# Side-chain swaps in an antibody Fv modelled against a DUF192 protein

The target was a DUF192 domain-containing protein from Bdellovibrionales, and its sequence here may represent a single domain. The site was a patch of loops and neighbouring strands.

Target sequence: MKQMWNKTQNTVLVPHLEVATAFVDRGVGLLKRASLNEQEGLWINPCNSIHTFFMKFSIDCIFVTKDLVVDDLVENVAPWKVVFPRWRSRSVIELPSGSIRKSNVKKGDQLNVVS

Starting Fv: VH: DVQLQESGPSLVKPSQTLSLTCSVTGDSIEFFAWSWIRKFPGNRLEYMGYVMSGGNTYYNPSLKSRISITRDTSKNQYYLDLNSVTTEDTATYYCANDEFDYWGQGTLVTVSA VL: DIVLTQSPATLSVTPGNSVSLSCRASQSVYKLLHWYQQKSHESPRLLIKYGSFLYSGIPSRFSGSGSGTDFTLSINSVETEDFGMYFCQQDNSLPVTFGGGTKLEIK

This is the structural model for those sequences.
């Protein structure tokens, strides 16, 4: 079981992290889900953009650099949207809506994947 | 192992277009951003812009009417065109990846009548 | 544009001594500030990422600190190969900007 750790804040960001390691242009990993519980998250790496077409729930998106530094934060992305990462972003962590606010993750935070 | 290498003319006349090529090995330019940066005499560095996935570009507003950055993913190369140059465009031109941890060797371009 | 002001412009040091180089941003860049060394006729060399993270292969005598607007690059026990130009760079906001540089030279 993998987790996403916020090393800067010394907290667990995503207790139950699913990883999609194939390059994903469309965000396919969440399309079949009716929901995402508070302990779950999907890290899509690499990722050059995401969309929520055909999704059934809203998500929060944390865009990170190659070194897992938080580069951008997009809260409450509704279904049927396209989100383009900032130019330095290399991957995205998709979380339940409200996760960014609840965790207080900040731009510039260093994240880490732990097993 | 990512390597970048600039190529192009070392001398350009005022009012002409400065055209440079960056050849990339060890990574694909199809994904993420690929940048041009220049260093003037006197050690001032200026970010010029990037091209990234889907062909999207960013240009420094100070250059926007004169600059074009394009790519050819089949050759794994990206290009800088800077129009209407003056002697103030004399600089060493670098290409670099998105994290700026890999840079080309740099090419000095002199703009002189 | 975010202005990065480096000080001092020139720093003379005897090898073996330690130095600190300053970079001040005109507005917060969080931790999105990076440090480079550039020697004559060479490309910039990344030293420190995100304020404080030592890049792979860089000697541990280099360190960085700071966040927001005030950043410091420290070199403990300067060696002769360390002389050259040092630049800070931010990518919090486009355009990317660089500091004016600090020249580290032998005293």
């Amino acid at each position: 079981m993998k987790q996403m750790w916020n090393k800067t804040q010394n907290t667990v960001l995503v207790p139950h992290l699913e990883v999609a390691t194939a390059f994903v242009d469309r965000g396919v990993g969440l399309l079949k889900r009716a929901s995402l519980n508070e302990q779950e998250g999907l890290w899509i790496n690499p990722c050059n953009s995401i969309h929520t077409f055909f999704m059934k729930f809203s998500i929060d998106c944390i865009f990170v650099t190659k070194d897992l530094v938080v580069d951008d934060l997009v809260e409450n992305v509704a279904p049927w949207k396209v989100v383009f990462p900032r130019w330095r972003s290399r991957s995205v962590i998709e979380l339940p809506s409200g996760s960014i606010r609840k965790s207080n993750v900040k731009k510039g935070d260093q994240l880490n994947v732990v097993s | 192992d990512v390597q970048l290498q600039e190529s192009g003319p070392s001398l350009v006349k005022p009012s002409q277009t400065l055209s440079l090529t960056c050849s990339v090995t060890g990574d694909s330019i199809e994904f993420f951003a690929w940048s041009w940066i220049r260093k003037f005499p006197g050690n001032r560095l200026e970010y010029m812009g990037y091209v990234m996935s889907g062909g999207n570009t960013y240009y420094n507003p100070s250059l926007k009417s004169r600059i074009s950055i394009t790519r050819d993913t089949s050759k794994n190369q990206y290009y800088l065109d800077l129009n209407s140059v003056t002697t103030e465009d004399t600089a060493t031109y670098y290409c670099a990846n998105d994290e700026f941890d890999y840079w080309g060797q740099g090419t000095l371009v002199t703009v002189s009548a | 544009d975010i202005v990065l002001t480096q000080s001092p412009a020139t720093l003379s040091v005897t090898p073996g001594n330690s130095v600190s180089l300053s970079c001040r941003a005109s507005q917060s860049v969080y931790k999105l500030l990076h440090w480079y060394q550039q020697k004559s006729h060479e490309s910039p060399r990344l030293l420190i990422k995100y304020g404080s993270f030592l890049y792979s292969g860089i000697p541990s005598r280099f360190s960085g600190s700071g966040s927001g607007t005030d950043f410091t690059l420290s070199i403990n026990s300067v060696e002769t190969e360390d002389f050259g130009m040092y630049f800070c760079q931010q990518d919090n906001s486009l355009p990317v900007t660089f500091g004016g540089g600090t020249k580290l030279e032998i005293k």

Heavy- and light-chain residues carry the prefixes H: and L:, target residues carry none, and numbering is sequential along each chain. However plausible they appear, all structures and binding effects here were computed, not measured.

The starting Fv surrounded W87 with hydrophobic side chains, formed salt bridges with K66, D67, R88 and R90, and also reached P46, N48 and K107. Each mutant was compared with the parent, meaning the best design up to that point.

## 1. H:F32Y and H:E99N

This pair of swaps was computed to be strongly unfavorable. In the parent, H:F32 in CDR-H1 lay against P46 and R90, while H:E99 in CDR-H3 rested on K66, near the like-charged D67. The mutant could not be placed reliably on the target, so the effects of adding a hydroxyl and removing a charge could not be separated.

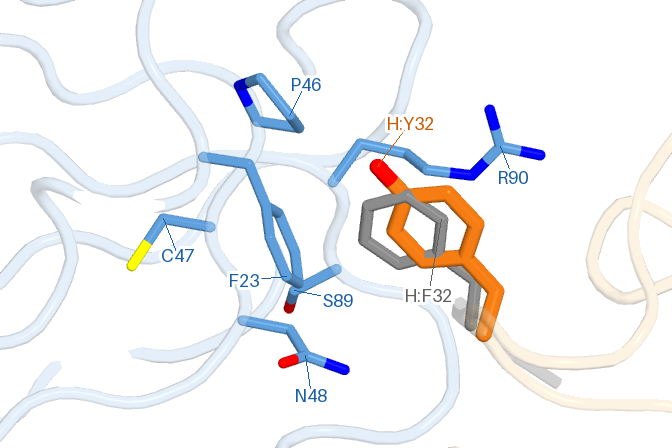
H:F32Y near P46, N48 and R90, with the old side chain gray, the new one orange and target residues blue. Each close-up shows one of several predicted models, with close polar atoms joined by dashes; the text goes by what most predictions agree on, which may be fewer bonds.

## 2. H:F31W, H:F32H and H:Y50D

The triple mutant came out far behind in the prediction. The original rings had touched F23 (H:F31), P46 and R90 (H:F32), and W87 (H:Y50, in CDR-H2). No dependable binding geometry emerged. Putting a carboxylate beside the W87 indole may have been costly, but that swap was not tested alone.

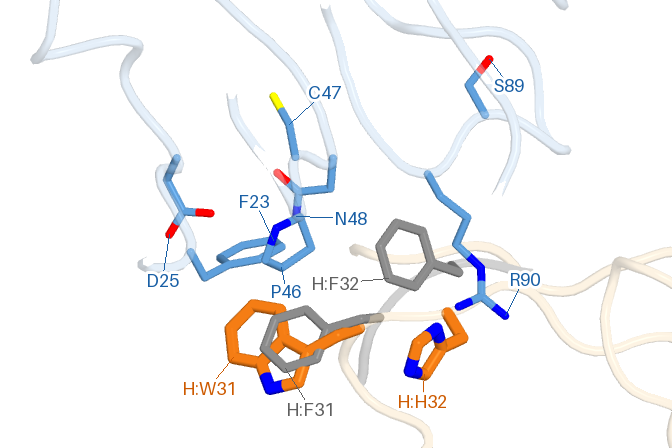
H:F32H and H:F31W near F23, P46 and R90, with the mutant laid onto the parent's pose.

## 3. H:E99W

H:E99W was predicted to weaken binding greatly. Although it removed an acid from the vicinity of D67, it left the complex without a well-defined structure. An indole may have been too bulky here, or the glutamate's attraction to K66 may have outweighed the repulsion.

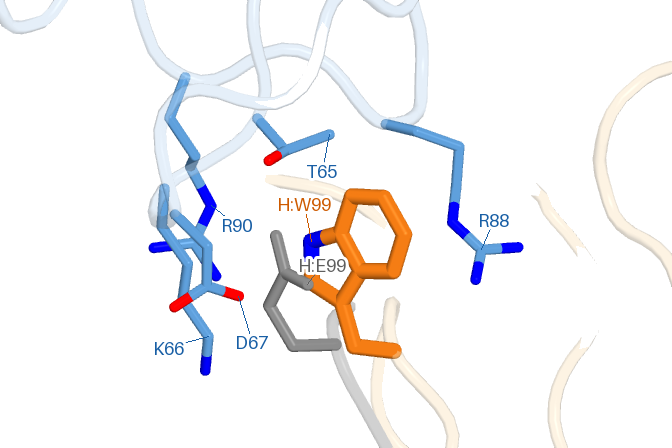
H:E99W beside T65, K66 and D67.

## 4. H:F32W

This single swap outperformed the parent in silico. Tryptophan kept the phenylalanine's contacts with P46 and R90 and extended to N48, although neighbouring H:F31 lost touch with F23. The broader ring probably covered this loop surface more fully. The mutant became the parent.

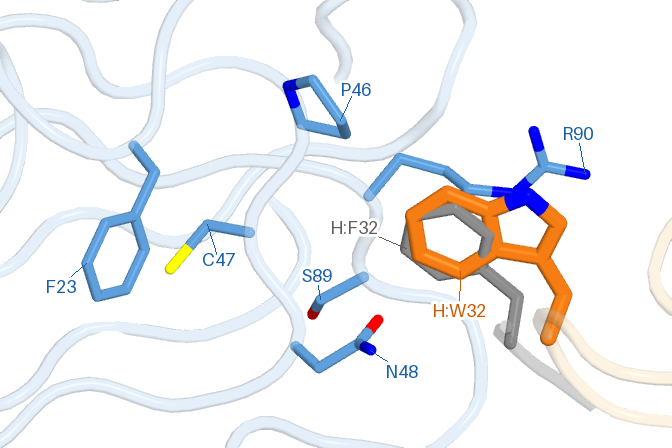
H:F32W with P46, C47, N48 and R90.

## 5. H:D98E and L:Y50F

Together these swaps were computed to be unfavorable. In CDR-H3, the longer H:E98 preserved the R90 salt bridge, the backbone hydrogen bond to R88 and the W87 contact, and added packing against R88. In CDR-L2, L:F50 lay on T65 and V69 as the tyrosine had. H:E99 also gained contact with K66, so the contacts did not explain the decline.

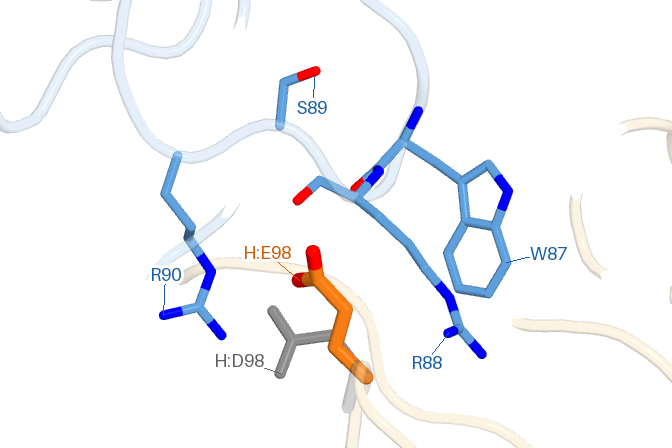
H:D98E beside W87, R88 and R90.

## 6. L:Y30F

L:Y30F was essentially neutral in the prediction. Either ring at this CDR-L1 position rested against K107, suggesting that the hydroxyl contributed little. The parent was retained.

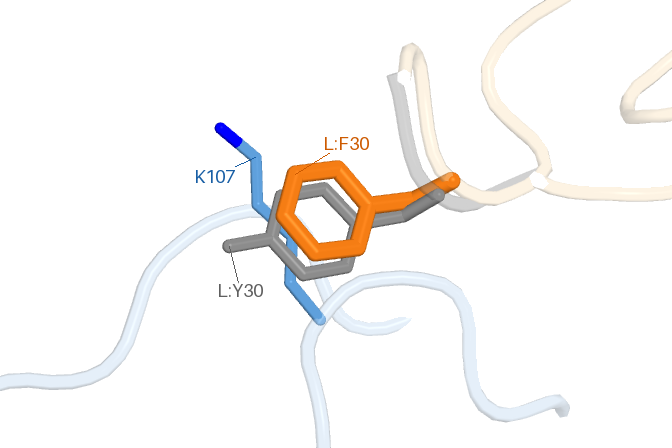
L:Y30F next to K107.

## 7. H:S53N, L:Y30L and L:K31R

This combination was predicted to strengthen binding. In CDR-H2, H:S53 had only grazed N48, whereas asparagine hydrogen-bonded to it. In CDR-L1, L:K31 had scarcely reached G108, but arginine hydrogen-bonded to the G108 backbone and to Q110, as suits a guanidinium with several donor groups. L:L30 maintained the K107 contact. L:N92 gained a backbone hydrogen bond with K107, while L:L32 lost its packing there.

The new polar contacts plausibly helped, although this mutant could not apportion the credit. All three swaps were carried forward.

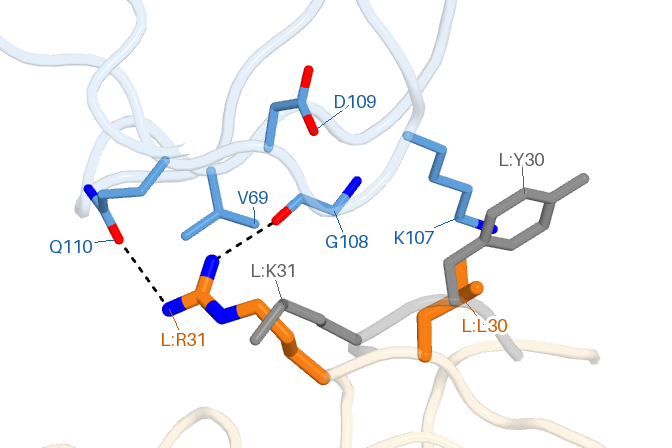
L:K31R and L:Y30L near K107, G108 and Q110.

## 8. H:W32S, L:L30E and L:K49N

The mutant underperformed by a wide margin in silico. H:S32 hydrogen-bonded to R90 but gave up the indole's packing across P46, C47, N48 and R90. L:E30 made only marginal contact with K107 despite its complementary charge, and the framework swap L:K49N removed a salt bridge to D67.

L:R31 also lost its bond to G108, and L:Y50 its contacts with T65 and D67. New interactions of H:E99 with T65 and H:D101 with K66 evidently did not offset these widespread losses.

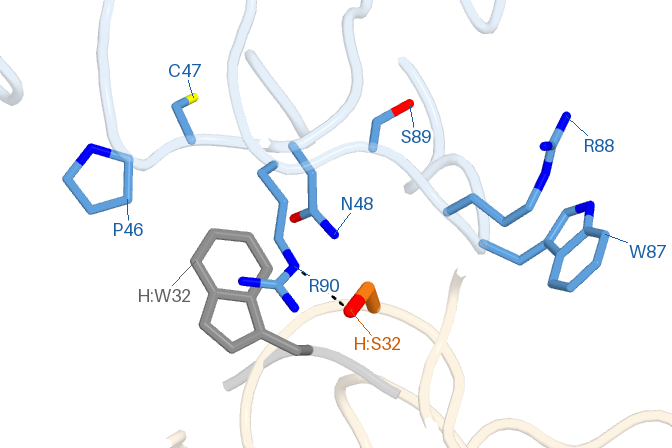
H:W32S with P46, C47, N48 and R90.

## 9. H:N53S and L:R31F

These swaps came out well behind the parent in the prediction. The restored H:S53 still hydrogen-bonded to N48. L:F31, having no side-chain donors, lost the bonds to G108 and Q110 and merely brushed G108. The light-chain swap therefore seemed the likelier cause.

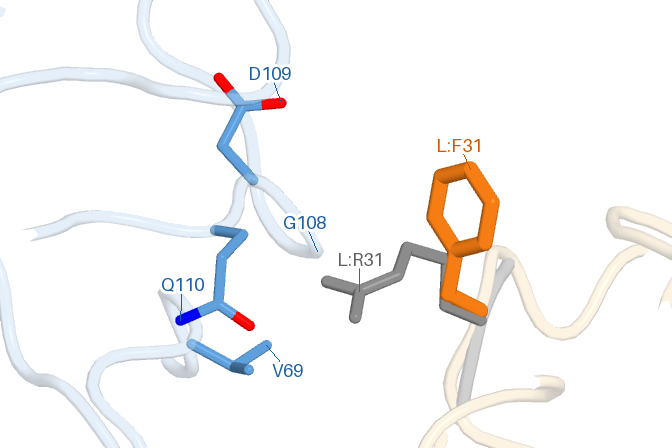
L:R31F near G108, D109 and Q110.

## 10. H:Y50Q and L:Y50W

Replacing both tyrosines was computed to be highly unfavorable. H:Y50 had packed against W87, while L:Y50 had hydrogen-bonded to T65 and lain across D67 and V69. The mutant yielded no trustworthy arrangement, leaving open whether the loss of one ring or the enlargement of the other mattered more.

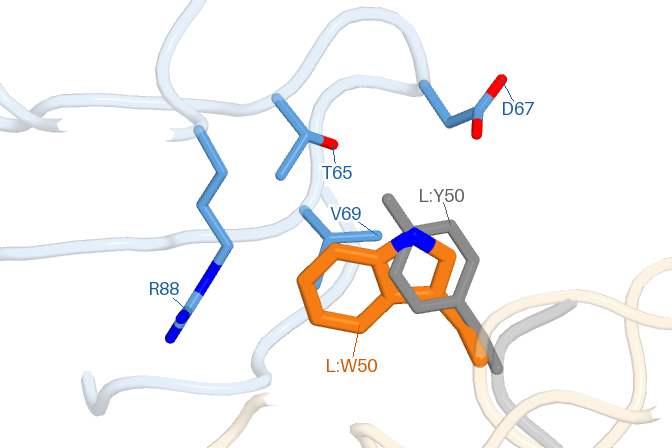
L:Y50W beside T65, D67 and V69.

## 11. L:R31M

On its own, L:R31M was predicted to weaken binding. Methionine is long and flexible like arginine, but it formed no hydrogen bonds to the G108 backbone or Q110 and only skimmed G108. Given the weak contacts of lysine and phenylalanine here, the position appeared to need the guanidinium itself, beyond length or charge.

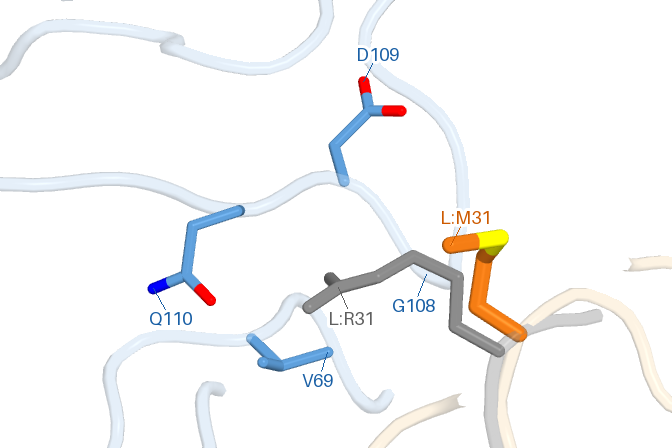
L:R31M near G108, D109 and Q110.

## 12. L:K49L

L:K49L underperformed severely in silico. The D67 salt bridge disappeared, leucine hardly touched D67 or R88, and L:Y50 lost its packing on D67. H:E99 engaged K66 more closely, including through a salt bridge, without rescuing the mutant. In line with the L:K49N mutant, this suggested that D67 needed a cationic partner, here supplied by the framework.

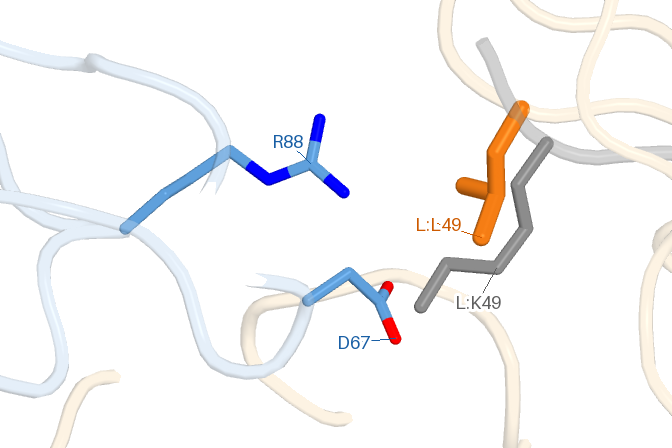
L:K49L beside D67 and R88.

## 13. H:N53M and H:F100E

The double mutant came out behind in the prediction. H:M53 replaced the hydrogen bond to N48 with simple packing. In CDR-H3, H:E100 exchanged aromatic contact with W87 for a salt bridge to R88, and L:D91 gained contact with W87. The new ion pair may have added little because L:D91 already paired with R88, but neither swap was isolated.

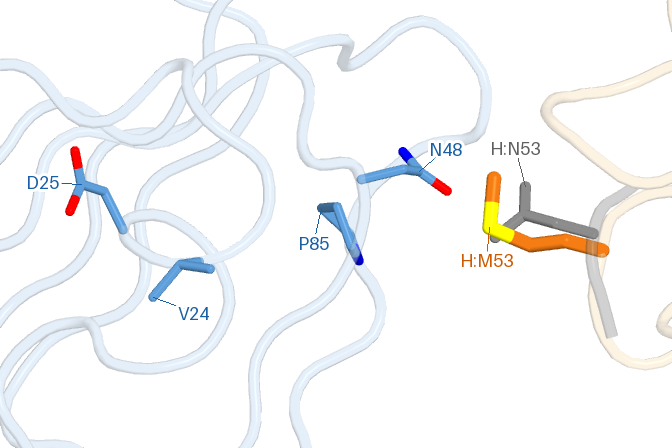
H:N53M near N48 and P85.

## 14. H:D98S and L:D91A

This pair was predicted to weaken binding sharply. H:D98 had formed a salt bridge with R90 and a backbone hydrogen bond to R88, while L:D91 in CDR-L3 had packed and ion-paired with R88. With both acids gone, no reliable complex was obtained. The arginine-bearing loop probably depended on at least one of these counter-charges.

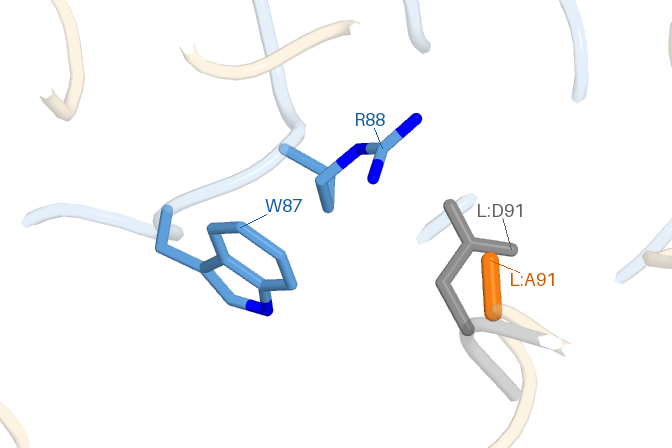
L:D91A near W87 and R88, with the mutant laid onto the parent's pose.

## 15. H:Y50I

H:Y50I alone was computed to be very unfavorable. Tyrosine had lain against W87, and with isoleucine the Fv's placement became uncertain, as in the mutants carrying aspartate or glutamine here. Hydrophobicity was apparently insufficient, and a short, branched side chain may have lacked the reach or shape to meet the indole.

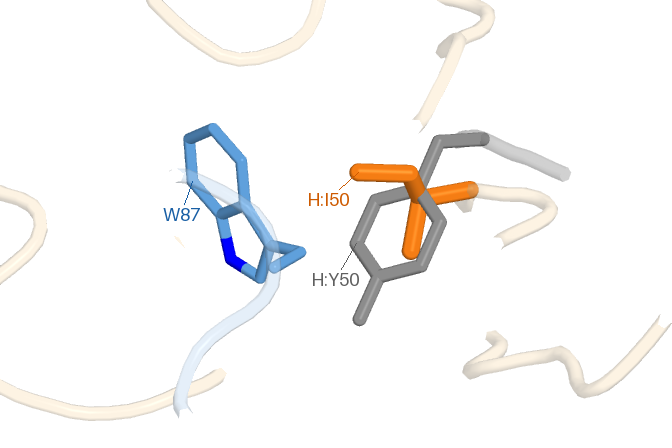
H:Y50I next to W87.

## 16. H:N56Y and L:L32F

These swaps came out ahead in the prediction. In CDR-H2, H:N56 had made no consistent target contact, whereas tyrosine packed against F84 and P85. In CDR-L1, L:L32 had only grazed V69 and K107, but phenylalanine packed against V69, R88, K107 and G108. L:R31 added packing on V69 and G108, and H:E99 on K66, while H:D98 lost its backbone bond to R88.

Both rings seemed to cover underused surface, though their separate contributions were unknown. The mutant became the parent.

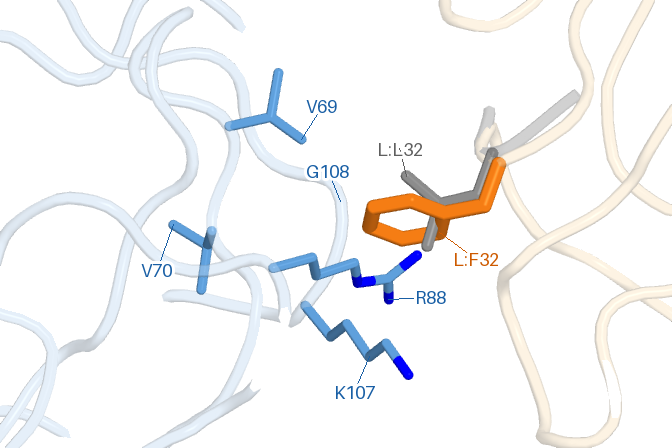
L:L32F among V69, R88, K107 and G108.

## 17. H:Y50M, H:D98E and L:L94T

The triple mutant underperformed in silico. H:M50 still reached W87, and H:E98 kept the R90 salt bridge, but L:T94 in CDR-L3 lost the leucine's contact with W87. H:F100 also lost contact with W87, and H:N53 replaced H:M52 against P85. A looser enclosure of W87 was a plausible cause, although H:D98E had also appeared in an earlier unfavorable mutant. The parent was retained.

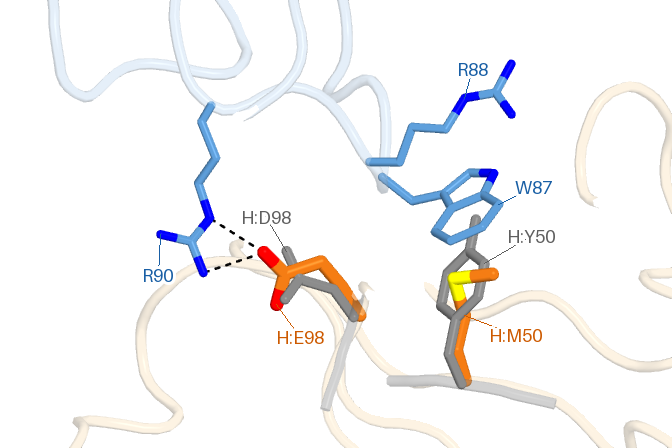
H:D98E and H:Y50M with W87, R88 and R90.

## What the predictions favored at this site

The best design was mutant 16, which carried H:F32W, H:S53N, H:N56Y, L:Y30L, L:K31R and L:L32F. It came out far ahead of the starting Fv in the prediction, with a confidently modelled interface.

Final Fv: VH: DVQLQESGPSLVKPSQTLSLTCSVTGDSIEFWAWSWIRKFPGNRLEYMGYVMNGGYTYYNPSLKSRISITRDTSKNQYYLDLNSVTTEDTATYYCANDEFDYWGQGTLVTVSA VL: DIVLTQSPATLSVTPGNSVSLSCRASQSVLRFLHWYQQKSHESPRLLIKYGSFLYSGIPSRFSGSGSGTDFTLSINSVETEDFGMYFCQQDNSLPVTFGGGTKLEIK

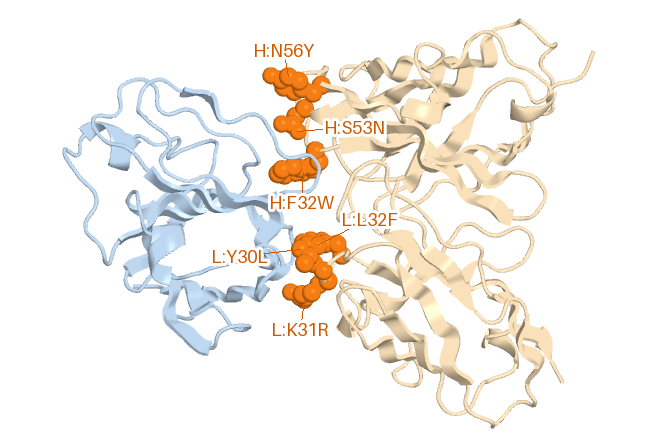
The whole final complex, with the target pale blue, the binder pale orange and side chains that differ from the start as orange spheres.

The predictions favored a hydrophobic enclosure for W87, built from H:A33, H:Y50, H:M52, H:F100, L:L94 and L:V96, with tyrosine the preferred residue tested at H:50. Around it they favored broad rings: H:W32 over P46–N48 and R90 and, as a jointly tested pair, H:Y56 on F84 and P85 and L:F32 between V69, R88 and K107.

They also favored matched polar partners: acids at H:98 and L:91 for R90 and R88, lysine at L:49 for D67, and arginine at L:31 for G108 and Q110. H:N53 bonded to N48 and L:Y50 to T65 and D67, though neither was tested alone. L:30 accepted tyrosine, phenylalanine or leucine against K107.

The clearest swaps to avoid were nonpolar replacements of L:R31 or L:K49, isoleucine at H:50 and tryptophan at H:99. Mutants that removed both arginine-pairing acids, or traded packing on W87 or the P46 loop for polar side chains, were also computed to be unfavorable, even when they gained a hydrogen bond or salt bridge.